User: The target is a YCII-related domain-containing protein.

Target sequence: MFVLELSYTAPLEAVDALLPDHVAWLDGLYEQGVFLASGRKEPREGGVILAVAGDRARIEEITAGDPFVRAGVCAYRVTEFVATKTAPGLERYRETLG

Starting antibody Fv, heavy (HC) and light (LC) chains each numbered sequentially: VH: EVQLVQSGPEVKKPGASIKVSCRASGYTSTNSFITWVRQAPGQGLEWMGWILMLKGIFNSAQKFQGRVTMTTDTSTSTAYMEVRSLRSDDTAVYYCARRVVTSYPDGLKEYWGQGTLVTVSS VL: DIVMTQSPLSLPVTLGQPASISCRSSRGASSGSSSTRLNWFQQRPGQSPRRLIHNVSNRLSGVPDRFSGSGSRTDFTLKISRVEAEDVGVYYCMQDGRKYSTFGQGTKVEIK

This is the structural model for those sequences.
Amino acid sequence: MFVLELSYTAPLEAVDALLPDHVAWLDGLYEQGVFLASGRKEPREGGVILAVAGDRARIEEITAGDPFVRAGVCAYRVTEFVATKTAPGLERYRETLG
Amino acid sequence: EVQLVQSGPEVKKPGASIKVSCRASGYTSTNSFITWVRQAPGQGLEWMGWILMLKGIFNSAQKFQGRVTMTTDTSTSTAYMEVRSLRSDDTAVYYCARRVVTSYPDGLKEYWGQGTLVTVSS
Amino acid sequence: DIVMTQSPLSLPVTLGQPASISCRSSRGASSGSSSTRLNWFQQRPGQSPRRLIHNVSNRLSGVPDRFSGSGSRTDFTLKISRVEAEDVGVYYCMQDGRKYSTFGQGTKVEIK
């Protein structure tokens, strides 16, 4: 499982101008079952995405396709973790240590 | 290697307009965020605005609104910045800059054009 | 617009010694309660500007680690831990956390 931390690298107004394209990209990855949850950081310095499918190479390819990244207004930091515990109702995402 | 090549120096009369070009070569990117900055002789840097190349959406500093237009030609990877109704205090070197982000924080680079001297005199 | 005020405006330094440049904004550089969107630029004599630091403390690719940025809200600092001959030039702070970005007036660094 992956935490995708998005940081803004350009003025917020430039980020906001691309927000509809970014949301369309997010919707596509939710539809594919890759993304589970996402949101804006507080304070507004970026966002966070929880990815539940793929390996690191695929996740990095996916983030490179984000309209924010393609335009040079944001950057990602990808953290991989093993989700050994989940909330009730999310057991299908639980992982085991090998 | 990314290079930003700007149009050559120009001399203009007050009331005329100038259109400065900024072309990316080498490492290609038609989807860039382009910043425009100017510097009057012997003075500091002044932010003019930015343009998103793919969307053609731009913003300019409040003092330039109404007389600055920024445009792009994605087929040639070129950004343009036009200043209308030129005054003598628009005499400056005009720079473009482009940011490339491949990873955070270590993959952030920024490239600058060589600058374009625009002289406004009667 | 947010006014960015640098201090000092002229900074004579000795090779190998540390240098420090201050930047103060007239208001918080972003609308949030966090660290501001504060950047540092270098312009060597006769050259185009170069961004050194973005978002207070993050060095751009290829910027030597002797450059460091710090600060919050309205008060920011660029430090050079050991000045080298190639560090001569003018240094600018710039905020891009509001609708209109603004530069400081610049600090000229010279070897004495």

Model: All structures and binding outcomes here are computed predictions, not measurements.

User: The first trial changes HC N to R at position 31, HC Y to T at 104 and LC N to Y at 55. N31 grazes target R70 and A71, Y104 contacts target S7, T9 and A75, and N55 hydrogen-bonds to the target's Y8 backbone. Does this cost any predicted binding?

Model: Yes, predicted binding falls. No reliable pose emerges to show why. The starting design remains the template, the best so far.

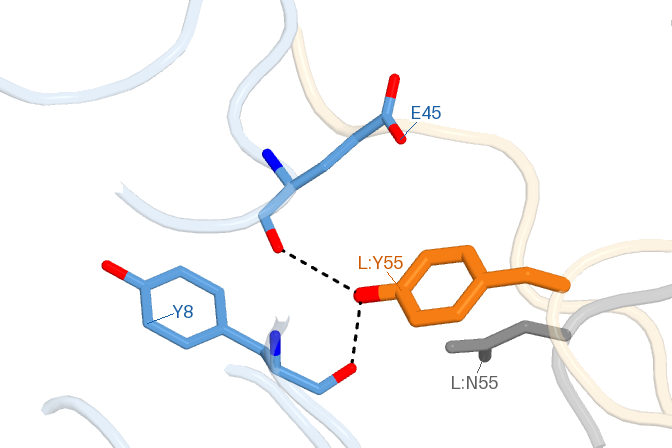
LC N to Y at 55 near target Y8 and E45, with the old side chain gray, the new orange and the target blue. Only one of the repeated predictions is pictured each time, with dashes for its possible hydrogen bonds; the discussion ignores those that don't recur across predictions.

User: HC V101 rests against target G72 and A75. Is the binder worse with V to L at position 101?

Model: Yes, it is predicted to bind worse. Its placement is uncertain, though the longer leucine may crowd this spot.

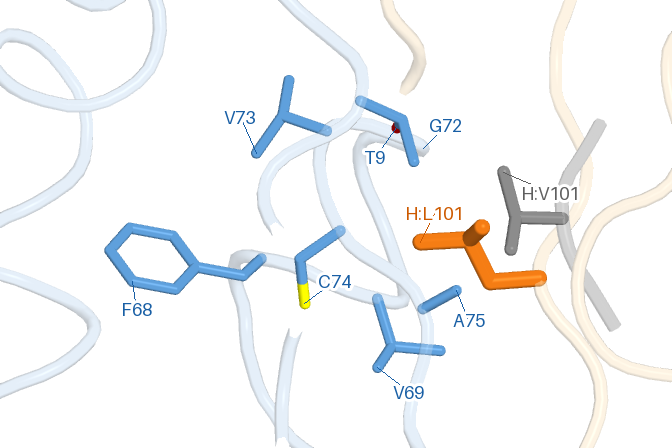
HC V to L at 101 near target G72 and A75.

User: HC L52 touches target L18. Is weaker binding predicted for L to K at position 52?

Model: Yes, weaker binding is predicted. There is no dependable pose, but a charge plausibly suits this hydrophobic contact poorly.

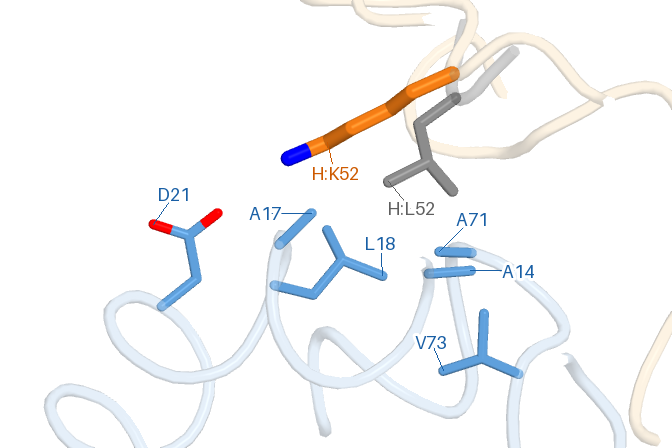
HC L to K at 52 near target L18 and D21.

User: HC F33 covers target A10, P11, A14 and V73 and bonds backbone to backbone with A71. LC R37 contacts target Y8 and hydrogen-bonds to the Y8 and A10 backbone. Do F to W at 33 and R to Y at 37 affect binding?

Model: They seem to: modelled binding weakens, with no convincing pose. Either bulky ring could be responsible.

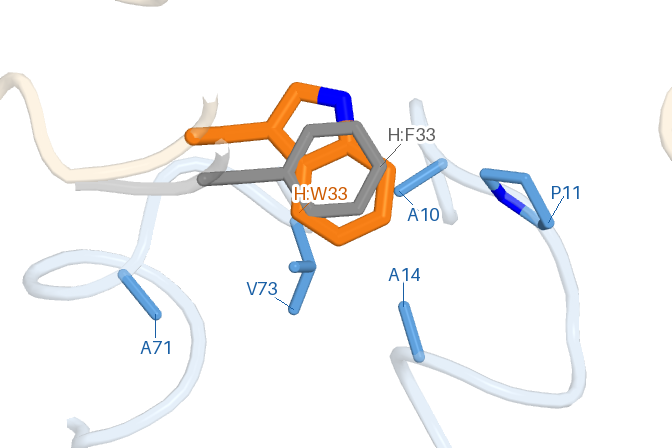
HC F to W at 33 near target P11, A14 and V73.

User: Next come HC W to R at 50, N to D at 59 and R to L at 99. W50 lies against target E13 and A14, N59 hydrogen-bonds to target E13, and R99 to the target's T9 backbone. Is binding preserved, improved or reduced?

Model: Reduced, the prediction says. The pose is unresolved, though aspartate might repel target E13.

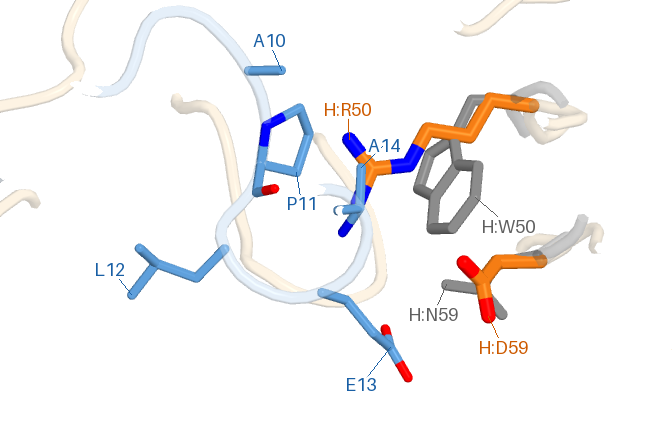
HC W to R at 50 and N to D at 59, overlaid on the earlier pose near target E13 and A14.

User: Do HC Y to F at 104, LC N to G at 55 and LC K to R at 99 sacrifice predicted strength? Y104 and N55 meet the target's strand around Y8, and K99 touches target E13.

Model: Yes, predicted strength drops. Without a trustworthy pose, the cause stays open.

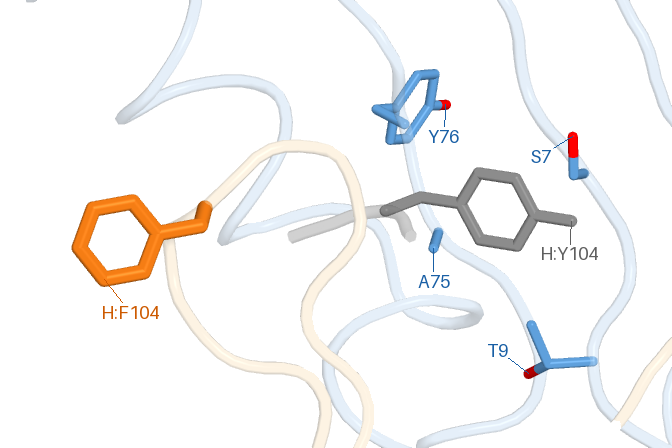
HC Y to F at 104, overlaid on the earlier pose near target S7, T9 and A75.

User: Does HC R to S at position 99 alone cost anything, given arginine's bond to target T9?

Model: No, predicted binding holds about level, though the pose is uncertain. Arginine seems dispensable at this stage, but the template stays unchanged.

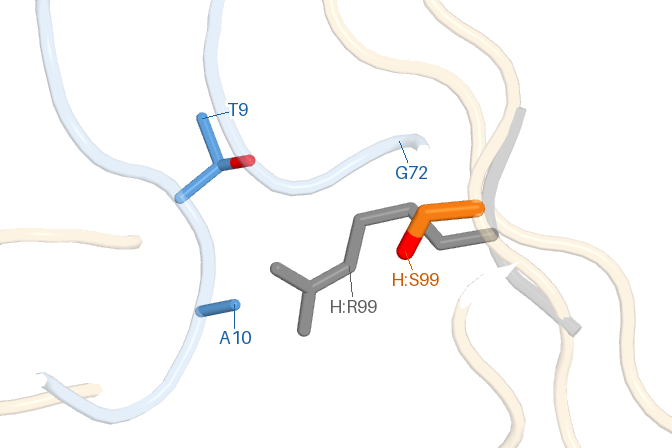
HC R to S at 99 near target T9 and G72.

User: LC R37 bonds to the target's Y8 and A10 backbone, and LC K99 touches target E13. Is the binder worse with R to K at 37 and K to T at 99?

Model: No, it is predicted to bind far better and becomes the template. K37 keeps the A10 bond and Y8 contact, while T99 only skims target P11 and E13. LC R98 gains a backbone bond with target L12. Smaller side chains may let that loop settle, but neither change is isolated.

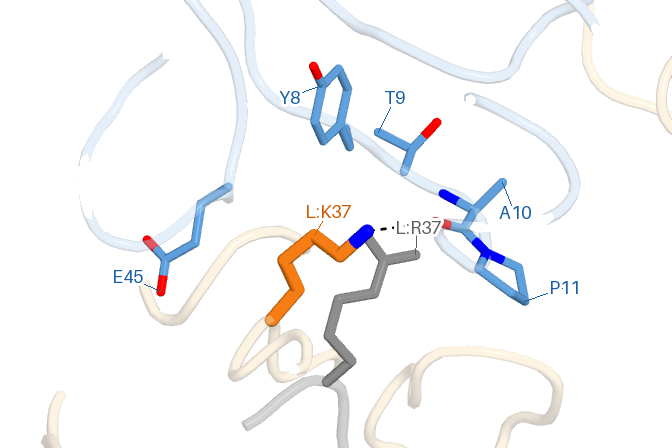
LC R to K at 37 near target Y8 and A10.

User: HC P105, in CDR-H3, now touches target E60 and V78. Is weaker binding expected from P to I at position 105?

Model: No, better binding is expected, and the change is kept. I105 lies along target A75, Y76 and R77, and both it and HC S103 form backbone bonds with Y76. Isoleucine favors extended backbones and has the amide hydrogen proline lacks, which probably helps the loop pair with this strand.

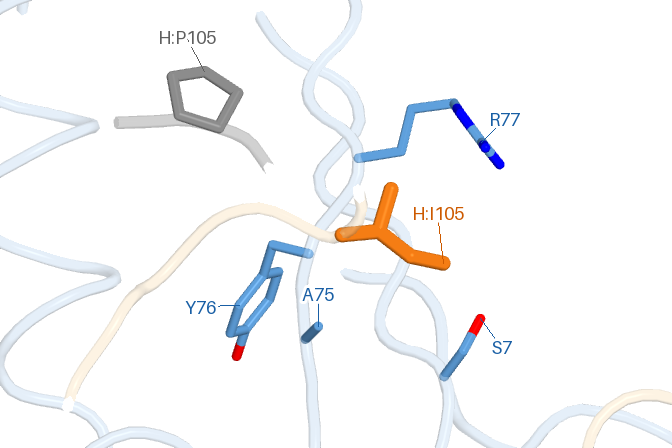
HC P to I at 105 near target A75, Y76 and R77, with the old binder overlaid on the new pose.

User: HC R99 hydrogen-bonds to target T9 and G72, and LC T36 to target E45. Do R to V at 99 and T to I at 36 affect binding?

Model: They seem to: predicted binding weakens. V99 merely rests on G72, I36 has no stable contact, and HC S103 loses its bond to target Y76. Hydrophobic side chains cannot replace the polar bonds, which may explain it.

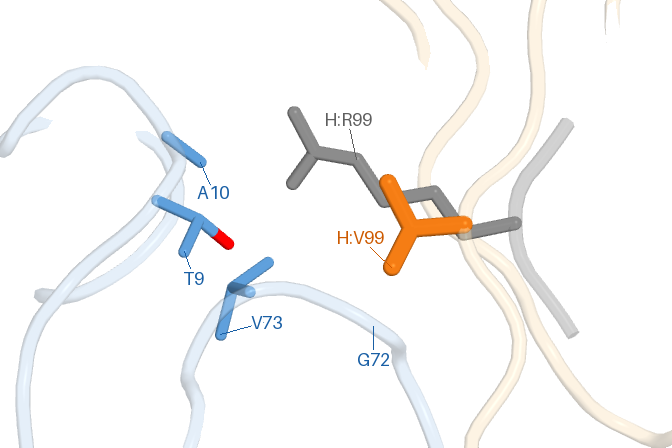
HC R to V at 99 near target T9 and G72.

User: Consider HC V to P at 101, LC D to I at 96 and LC R to S at 98. V101 touches target V69 and R70, D96 brushes target T9 to P11, and R98 bonds to the target's L12 and E13 backbone, close to R44. How does binding fare?

Model: It improves in the prediction, so all three are kept. P101 retains the R70 contact, and I96 settles against A10 and P11. S98 keeps the backbone bonds without a positive charge near R44. Added hydrophobic contact and reduced repulsion may both contribute.

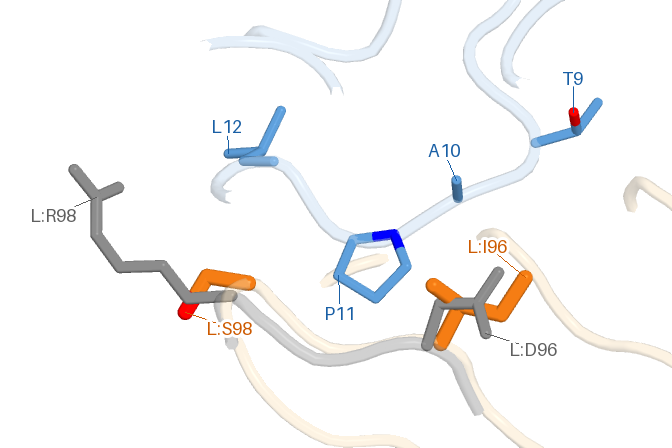
LC R to S at 98 and D to I at 96 near target A10, P11 and L12.

User: Do HC R to S at 99, HC L to D at 108 and LC N to V at 55 sacrifice modelled strength? R99 bonds to target T9 and G72, L108 contacts target A75, and N55 grazes target S7.

Model: Yes, a large loss is predicted. V55 meets S7, but S99 and D108 hardly reach the target. Since serine at 99 is tolerated earlier, either arginine matters more now or the other changes do the damage.

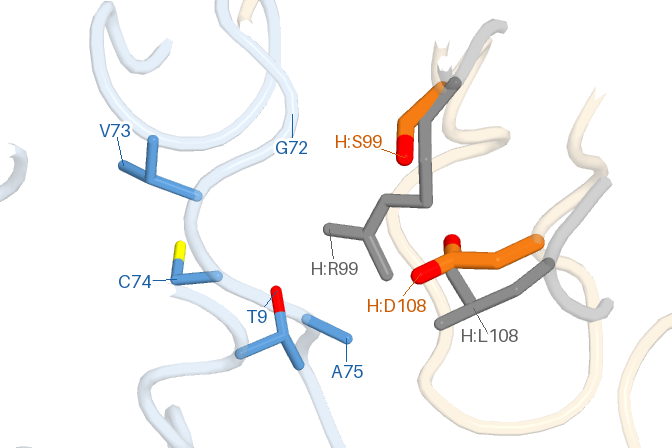
HC R to S at 99 and L to D at 108 near target T9, G72 and A75.

User: Do HC L to S at 54, I to K at 57 and S to V at 103 cost any predicted binding? L54 has no lasting contact, I57 skims target A17, and S103 hydrogen-bonds to target T63, A64 and Y76.

Model: No, predicted binding rises, making this the template. S54 brushes target L18, and K57 forms a salt bridge with target E13. V103 nestles against T63 and A64 and keeps the Y76 backbone bond, while HC Y104 gains a hydrogen bond to target E60. Charge pairing and nonpolar contact probably share the credit.

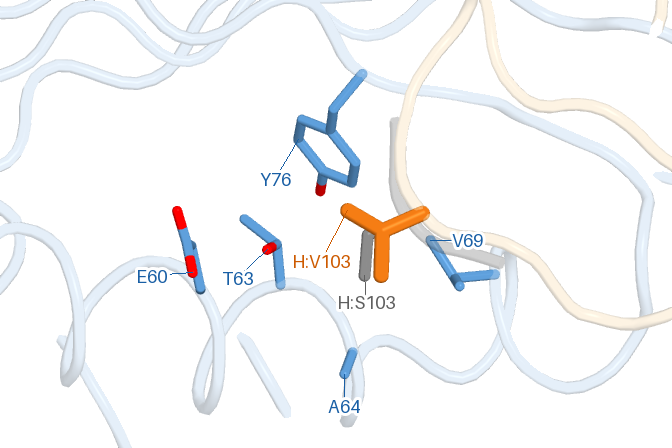
HC S to V at 103 near target T63, A64 and Y76.

User: Is the binder worse with HC K to V at 55, HC R to Y at 99 and LC S to P at 35? K55 touches target L18 and pairs with D21, R99 bonds to target T9, G72 and C74, and S35 grazes target E45.

Model: Yes, it is modelled to bind worse. V55 loses the salt bridge and Y99 keeps contact without hydrogen bonds. That likely outweighs P35's added contact with target P43 and E45.

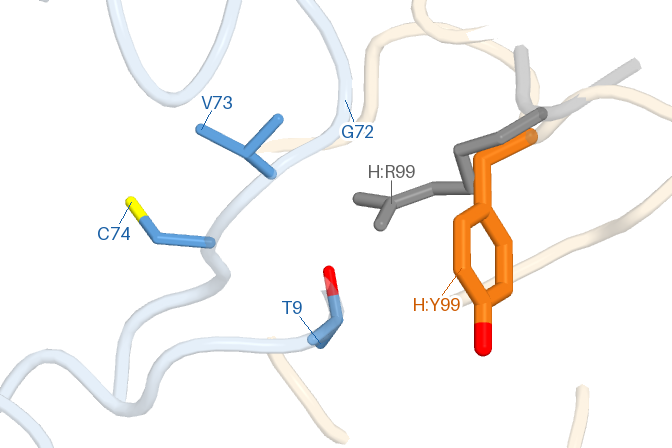
HC R to Y at 99 near target T9, G72 and C74.

User: Is weaker binding predicted for HC K to R at 55, HC I to G at 105 and LC G to P at 97? K55 meets target L18 and D21, I105 lines the target's Y76 strand, and G97 skims target P11 and L12.

Model: Yes, much weaker binding is predicted. R55 keeps the salt bridge but loses L18, and P97 adds no contact. Both G105 and HC V103 lose their Y76 backbone bonds, suggesting that flexible glycine undoes the strand pairing.

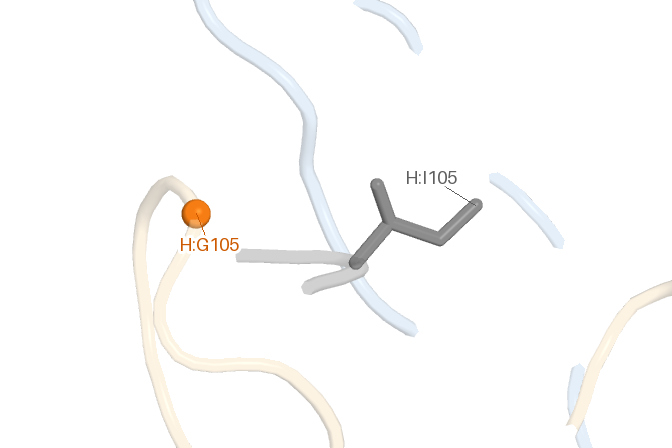
HC I to G at 105, with the old binder overlaid on the new pose.

User: Do HC F to N at 33, HC L to G at 108 and LC S to L at 35 affect binding? F33 covers target A10, P11, A14 and V73, L108 brushes target T9 and A75, and S35 grazes target E45.

Model: They seem to: predicted binding weakens sharply. N33 keeps V73 and its backbone bond with target A71, while G108 and L35 make no stable contact. HC R99 also loses bonds. Uncovering the hydrophobic patch is a likely contributor.

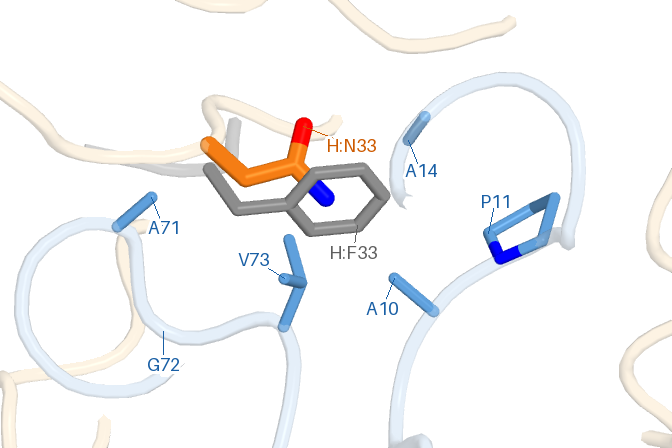
HC F to N at 33 near target P11, A14 and V73.

User: What follows HC K to R at 57, HC L to T at 108 and LC G to R at 97? K57 pairs with target E13, while L108 lightly touches target T9 and A75, and G97 target P11 and L12.

Model: Predicted binding is reduced. T108 and R97 stay marginal. R57 touches target A17 but misses the salt bridge, and HC R99 loses its bonds to the target backbone. Either loss could matter.

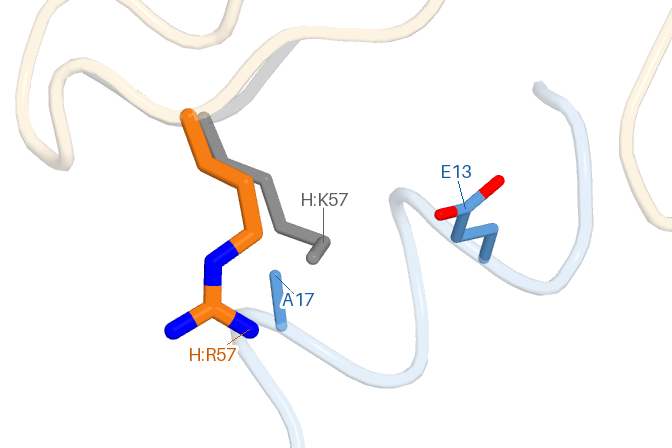
HC K to R at 57 near target E13 and A17.

User: HC F33 and LC I96 both contact target P11. Do F to W at 33 and I to Y at 96 sacrifice computed strength?

Model: Yes, predicted strength falls greatly. W33 loses target A14, Y96 leaves P11 and only skims target Y8, and LC S98 loses its bond with target L12. The larger rings may not fit around P11.

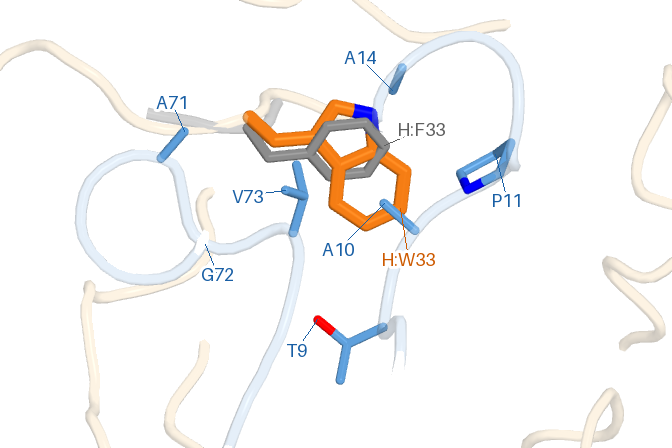
HC F to W at 33 near target A10, P11 and A14.

User: Which design is best overall?

Model: The template completed by HC S54, K57 and V103. It also carries HC P101 and I105 and LC K37, I96, S98 and T99. It is predicted to bind far better than the start, with a confidently modelled interface.

Final sequence: VH: EVQLVQSGPEVKKPGASIKVSCRASGYTSTNSFITWVRQAPGQGLEWMGWILMSKGKFNSAQKFQGRVTMTTDTSTSTAYMEVRSLRSDDTAVYYCARRVPTVYIDGLKEYWGQGTLVTVSS VL: DIVMTQSPLSLPVTLGQPASISCRSSRGASSGSSSTKLNWFQQRPGQSPRRLIHNVSNRLSGVPDRFSGSGSRTDFTLKISRVEAEDVGVYYCMQIGSTYSTFGQGTKVEIK

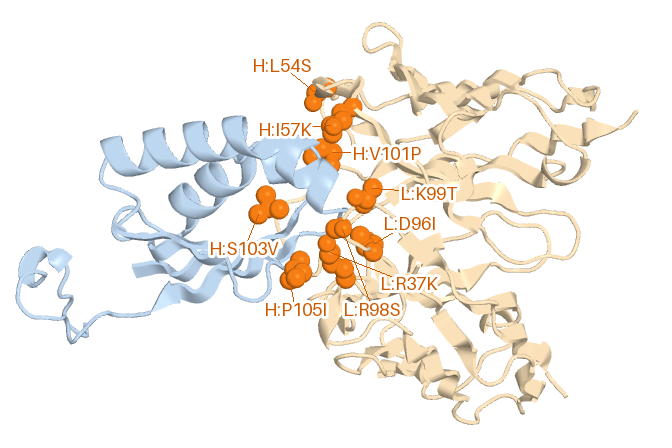
The final complex, target pale blue and binder pale orange, with changed side chains as orange spheres.

User: What does this target want from a binder?

Model: The predictions favor backbone pairing with target Y76, supported by beta-branched hydrophobic residues at HC 103 and 105. Around target P11, they favor phenylalanine at HC 33 and isoleucine at LC 96, flanked by HC W50 and L52 on the target's adjoining helix. Lysines at HC 55 and 57 match target D21 and E13. Hydrogen bonds come from HC N59, R99 and Y104 and LC T36, K37 and N55, while a small, neutral LC 98 pairs its backbone with target L12 and E13.

They disfavor leucine at HC 101 and lysine at HC 52. Less certainly, because these come in combinations, they disfavor larger rings near target P11, asparagine at HC 33, glycine at HC 105 and replacing either salt-bridging lysine.